# Recognizing the small subunit of 3-isopropylmalate dehydratase

On the small subunit of bacterial 3-isopropylmalate dehydratase, a largely helical surface places nonpolar side chains close to arginines. A binder must cover the former while leaving the charged groups either solvated or suitably paired.

Target sequence: MIVRGRVQRFGADINTDYIIAAQHKAASLDVARMARHTFEDIDPGFVDRVQAGDVVVAGPNFGCGSSRETAPRVLQACGISAVVAPTYGRIFFRNAINVGLPVIECDTTGIEQDDVIEIDVEHGRVTVEERGLQRTATPLPDVMRALLEAGGLANYLRRHGDLVLPSSDRINN

Starting minibinder, 69 residues: SEDLYEKLDDKEWMKLLKKFVKIIQGNGIDIGNISKEDFMKLAEKSDDAELLLYLYDMVKAEIAEEESQ

All structures here were modelled, and every effect on binding is a prediction rather than a measurement. Each variant was made from, and compared with, the reference: the best design up to that point. Mutations were carried forward only where stated.

## Trp13→Phe

Trp13, in binder helix 2, lay against target Arg94, Ile97 and Met144. Variant Trp13→Phe was predicted to be affinity-lowering. Phenylalanine lost the Ile97 contact, suggesting that the smaller ring could not span the patch. A salt bridge gained between binder Glu62 and target Arg73 apparently did not compensate.

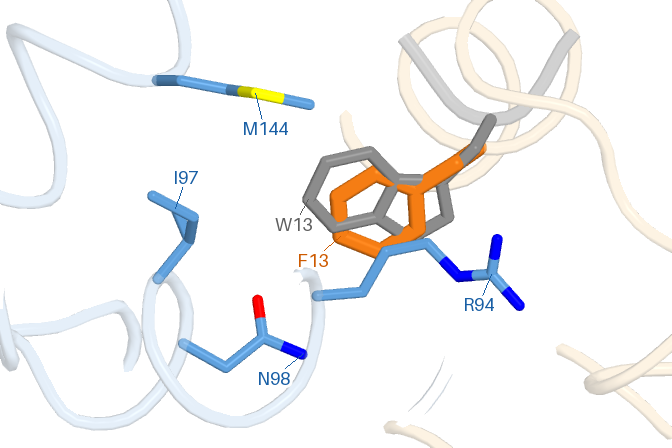
Trp13→Phe beside target Arg94, Ile97 and Met144, with the old side chain gray, the new one orange and target residues blue. These views use one predicted model apiece and draw its polar contacts as dashes; the text counts only contacts that most of the models share.

## Met58→Leu

Met58, in binder helix 4, only grazed target Asn98. In the modelled complex, leucine was an affinity-neutral change. It brushed target Glu69 instead, consistent with a peripheral position, and binder Glu62 again paired with target Arg73.

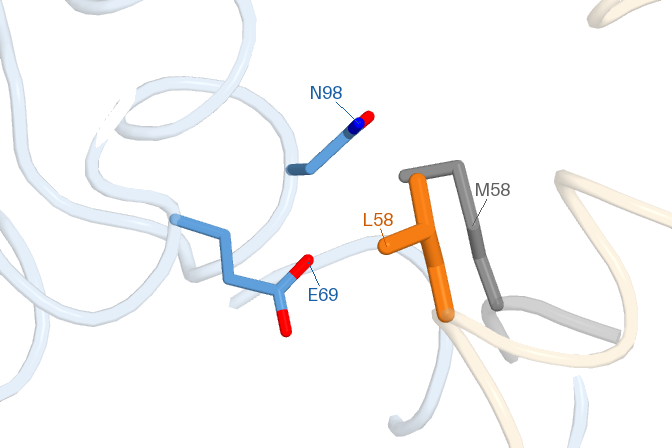
Met58→Leu with target Glu69 and Asn98.

## Glu6→Gln

Glu6, in binder helix 1, rested on target Ile91. With glutamine, predicted binding was preserved. The Ile91 contact remained and probably needed no charge. Elsewhere, binder Asp10 lost its salt bridge to target Arg94, and binder Ile63 left target Ala154, at no evident cost.

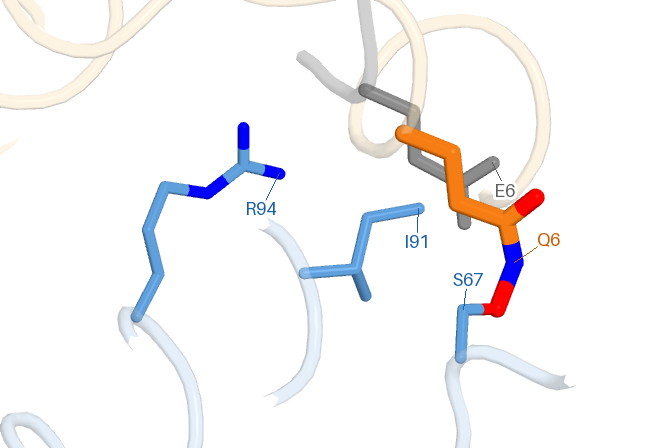
Glu6→Gln near target Ser67, Ile91 and Arg94.

## Ile63→Arg

Ile63, in binder helix 4, contacted target Ala154. The arginine variant was computed to be affinity-lowering. Its positive charge lay near target Arg158, making repulsion a likely cause. Binder Ile31 also lost contact with target Leu157.

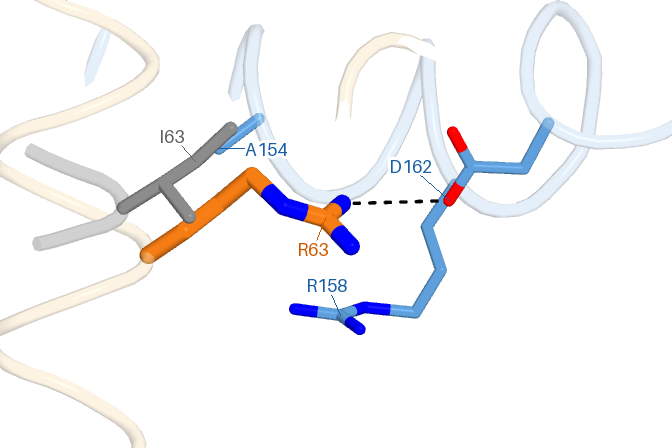
Ile63→Arg with target Ala154, Arg158 and Asp162.

## Tyr5→Asp

Tyr5, in binder helix 1, made a backbone hydrogen bond with target Arg94. For the modelled complex, aspartate was a strongly affinity-reducing change. It kept no stable target contact, perhaps because so short a side chain could not replace tyrosine's reach and bulk.

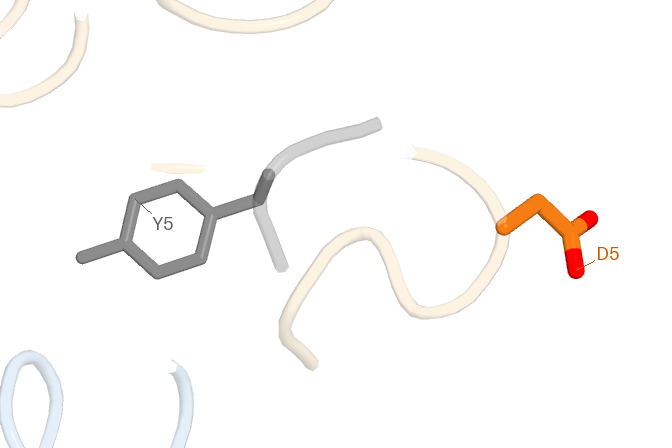
Tyr5→Asp, with the old binder superimposed on the new pose.

## Ile31→Val

Ile31, in a binder loop, touched target Leu157 and Arg158. The valine mutant was expected to preserve binding. Of these partners it kept only Leu157, which may have been the more useful contact. Binder Glu62 also bridged to target Arg73.

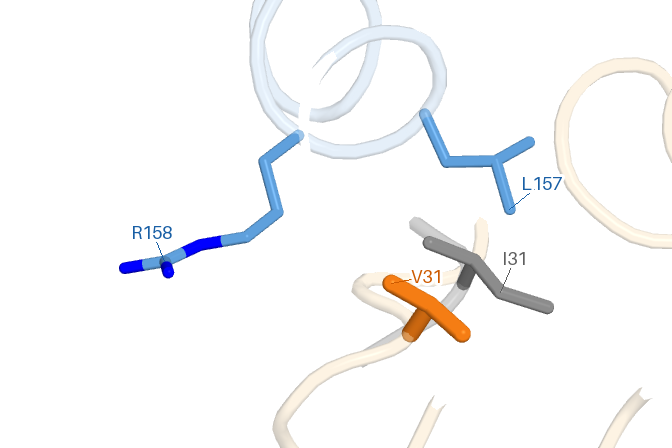
Ile31→Val beside target Leu157 and Arg158.

## Glu6→Leu

Leucine replaced binder Glu6, the neighbor of target Ile91. This variant was predicted to be affinity-preserving. Leucine reached target Ser67 as well as Ile91, and binder Glu62 paired with target Arg73. Extra nonpolar surface seemed to offer little here.

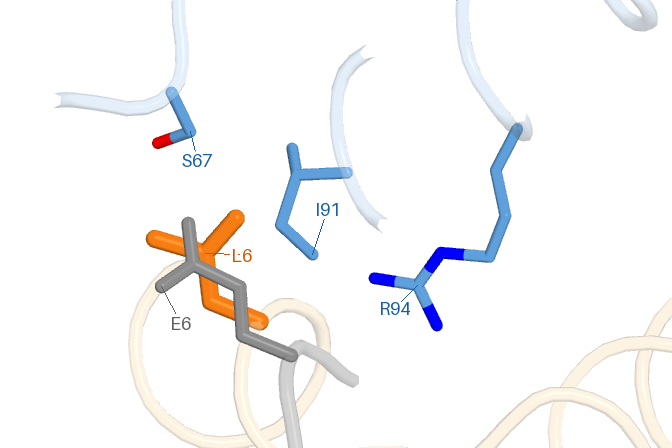
Glu6→Leu with target Ser67, Ile91 and Arg94.

## Val21→Phe

Val21, in binder helix 2, nestled against target Tyr156 and Leu157. In the computed complex, phenylalanine was an affinity-reducing change. The ring met target Leu153, Leu157 and Leu163 but left Tyr156, while binder Ile63 lost target Ala154. Its bulk probably disturbed the fit between the helices.

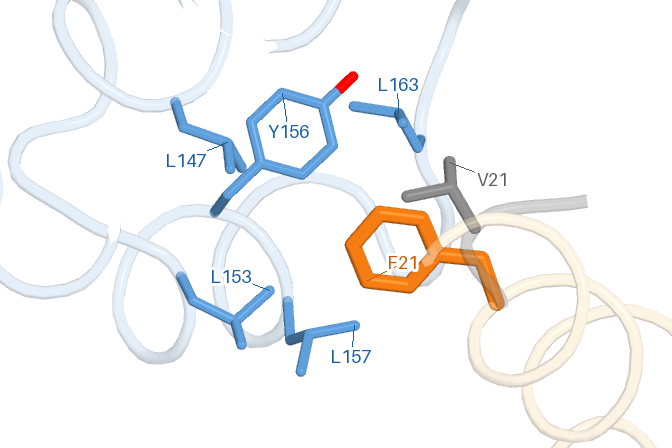
Val21→Phe among target Leu153, Tyr156, Leu157 and Leu163.

## Val59→Phe

Val59, in binder helix 4, sat against target Leu153 and Ala154. With phenylalanine, predicted binding was greatly diminished. The ring added target Leu157, and binder Gln25 hydrogen-bonded to the backbone of target Leu163. However, binder Phe20 and Ile63 lost target Leu157 and Ala154, respectively, suggesting that the ring crowded out its neighbors.

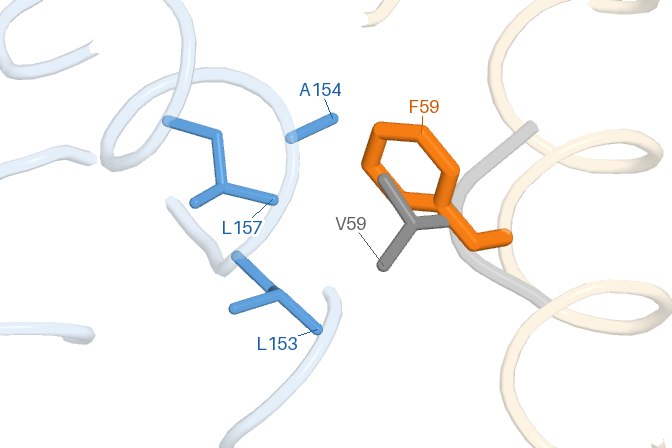
Val59→Phe with target Leu153, Ala154 and Leu157.

## Asp10→Glu

Asp10, in binder helix 2, formed salt bridges with target Arg90 and Arg94. The glutamate variant was computed to be affinity-preserving. The longer acid retained only the Arg94 bridge. Binder Glu6 gained a backbone hydrogen bond with target Arg90, and binder Glu62 paired with target Arg73, possibly offsetting the loss.

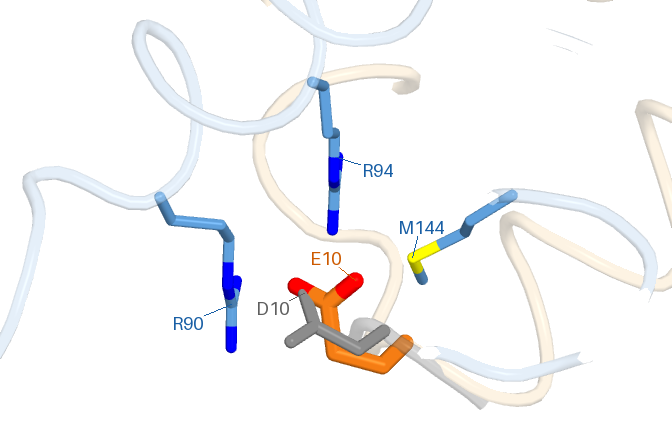
Asp10→Glu near target Arg90, Arg94 and Met144.

## Leu17→Lys

Leu17, in binder helix 2, made glancing contact with target Asn98, Val143, Leu147 and Leu153. Lysine was a strongly affinity-reducing change in the modelled complex. It found no lasting partner, and the binder adopted a different pose, probably because burying a charge in these mostly nonpolar surroundings was costly.

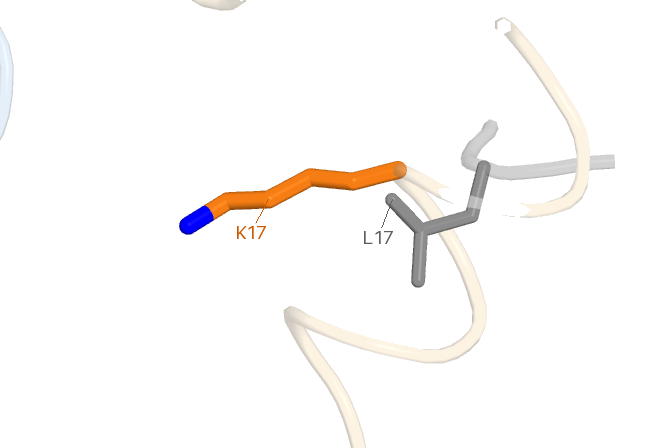
Leu17→Lys, with the old binder overlaid on the new pose.

## Glu66→Gln

Glu66, in binder helix 4, formed a salt bridge with target Arg158. With glutamine, predicted binding was enhanced, and this variant became the reference. The pose shifted, and the amide hydrogen-bonded to target Asn155 and Arg158. Binder Glu67 took over the Arg158 bridge, binder Glu62 paired with target Arg73, and binder Ile63 left target Ala154. The gain plausibly came from adding hydrogen bonds while a neighboring acid maintained charge pairing.

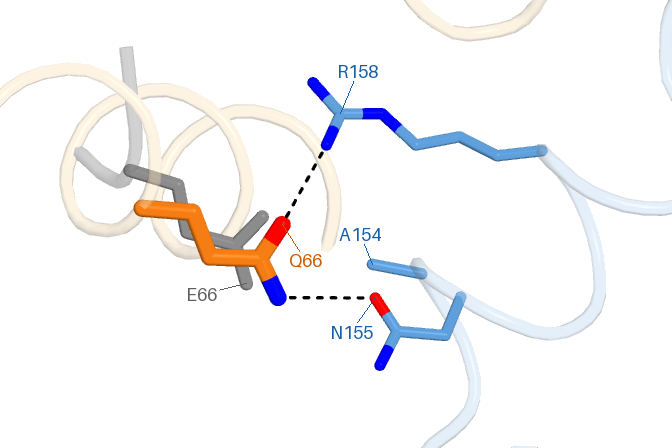
Glu66→Gln with target Ala154, Asn155 and Arg158.

## Tyr5→Phe

In the new reference, binder Tyr5 retained its backbone hydrogen bond with target Arg94. The phenylalanine variant was predicted to be affinity-lowering. That bond disappeared, the ring only skimmed target Arg94, Asn95 and Asn98, and binder Gln66 lost its bond to target Arg158. The hydroxyl therefore seemed to help anchor this residue.

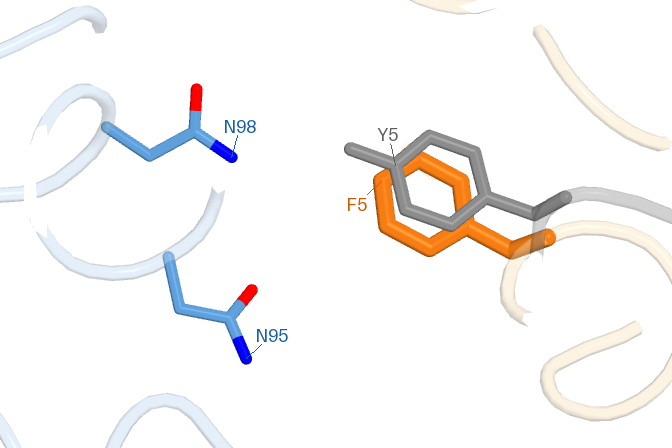
Tyr5→Phe beside target Asn95 and Asn98.

## Ile31→Glu

Binder Ile31 now rested on target Leu157. For the computed complex, glutamate was a strongly affinity-reducing change. It left Leu157 and merely brushed target Gly161 and Asp162. Lost nonpolar contact, perhaps compounded by repulsion from Asp162, was the likely cause.

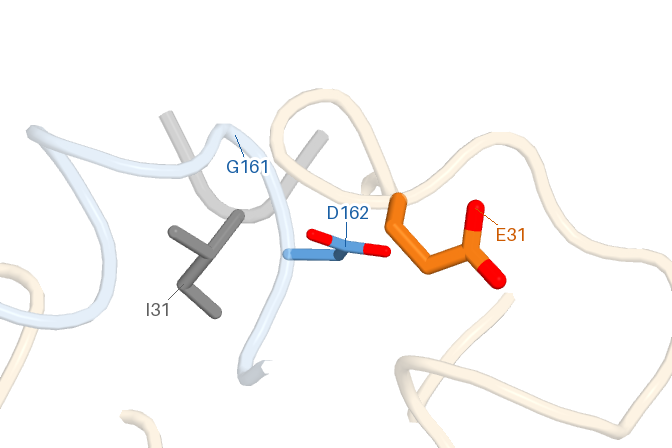
Ile31→Glu near target Gly161 and Asp162, with the old binder superimposed on the new pose.

## Met58→Gln

Binder Met58 lightly touched target Asn95 and Asn98. The glutamine mutant was expected to preserve binding. It made no persistent target contact, supporting the inference that this position contributed little.

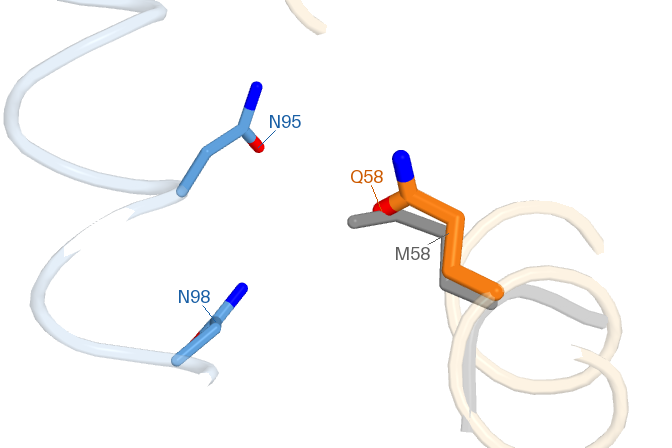
Met58→Gln with target Asn95 and Asn98.

## Leu17→Phe

Binder Leu17 lay just within reach of target Asn98, Leu147, Leu153 and Ile171. The phenylalanine variant was computed to be affinity-lowering. The ring engaged Asn98, Leu147 and Leu153 more fully, so the contacts alone did not explain the loss. It may have been too bulky.

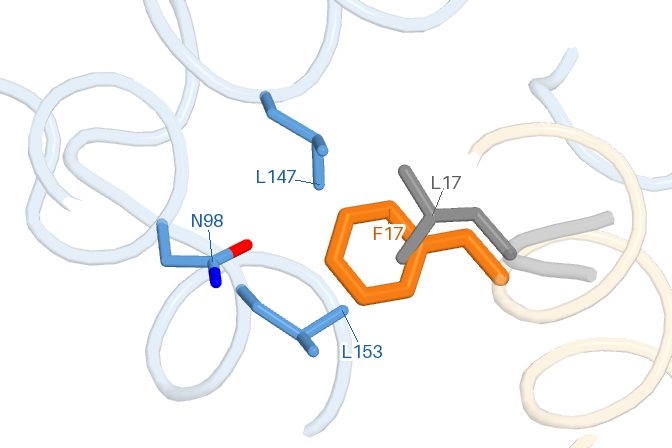
Leu17→Phe among target Asn98, Leu147 and Leu153.

## Leu17→Ile

Binder Leu17, with the same loose contacts, was exchanged for its isomer. In the modelled complex, isoleucine was an affinity-enhancing change, and it joined Gln66 in the reference. It settled against target Leu153, while binder Glu6 gained contact and a hydrogen bond with target Ser67. Branching nearer the backbone may have improved the fit without adding volume.

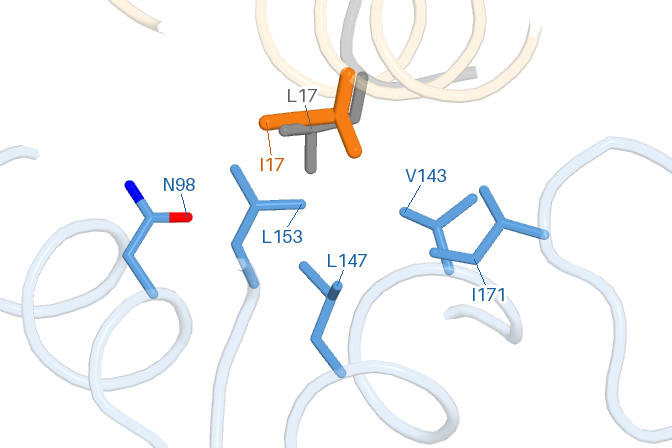
Leu17→Ile with target Asn98, Val143, Leu147, Leu153 and Ile171.

## Val59→Leu

Binder Val59 now contacted target Leu153, Ala154 and Leu157. With leucine, predicted binding was diminished. The Leu157 contact vanished, although binder Ile63 regained target Ala154. Binder Glu6 also lost target Ser67, and binder Asp10 its bridge to target Arg94. As with phenylalanine here, a larger side chain probably altered how the binder was seated.

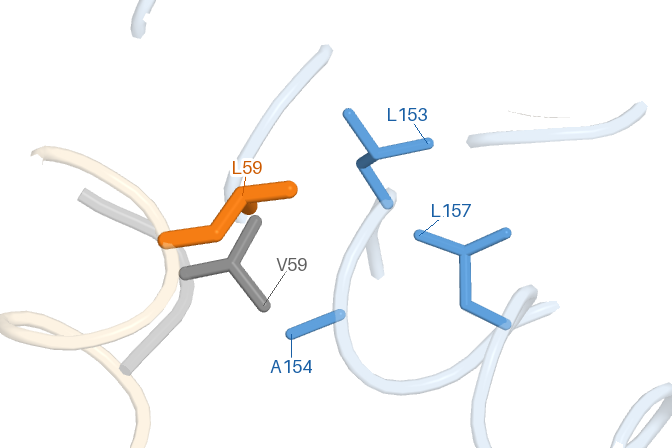
Val59→Leu beside target Leu153, Ala154 and Leu157.

## The final design: Leu17→Ile/Glu66→Gln

The best design carried Leu17→Ile/Glu66→Gln. Its predicted binding was far better than that of the starting design, and its interface was modelled with confidence.

Final sequence: SEDLYEKLDDKEWMKLIKKFVKIIQGNGIDIGNISKEDFMKLAEKSDDAELLLYLYDMVKAEIAEQESQ

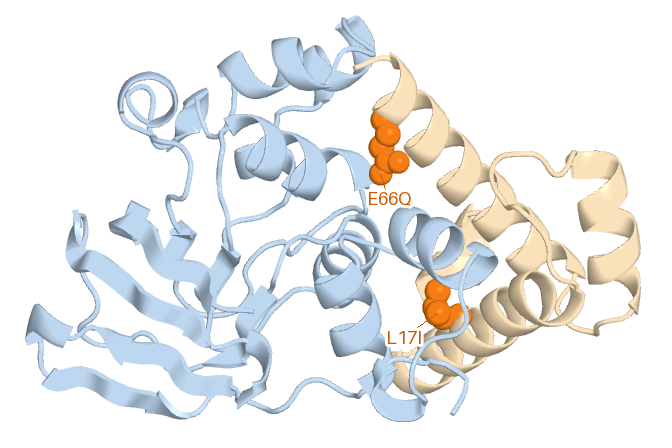
The final complex, with the target pale blue, the binder pale orange and the side chains from Leu17→Ile/Glu66→Gln as orange spheres.

## What this target wants from a binder

The predictions favored closely fitted aliphatic side chains over target Leu153, Ala154, Tyr156 and Leu157: binder Ile17, Val21 and Val59, with isoleucine or valine at position 31. Around target Arg90, Arg94 and Ile97, they favored binder Tyr5 with its hydroxyl and the broad ring of Trp13, and accepted either acid at position 10. Near target Asn155 and Arg158, the preferred arrangement was a neutral amide at binder position 66 beside the acidic Glu67. Binder positions 6 and 58 tolerated the substitutions tried.

The predictions argued against extra bulk at binder positions 17, 21 and 59, even when it added contacts. They also disfavored trimming the aromatic residues at 5 and 13, introducing charge at 17 or 31, and placing a positive side chain at 63, close to target Arg158.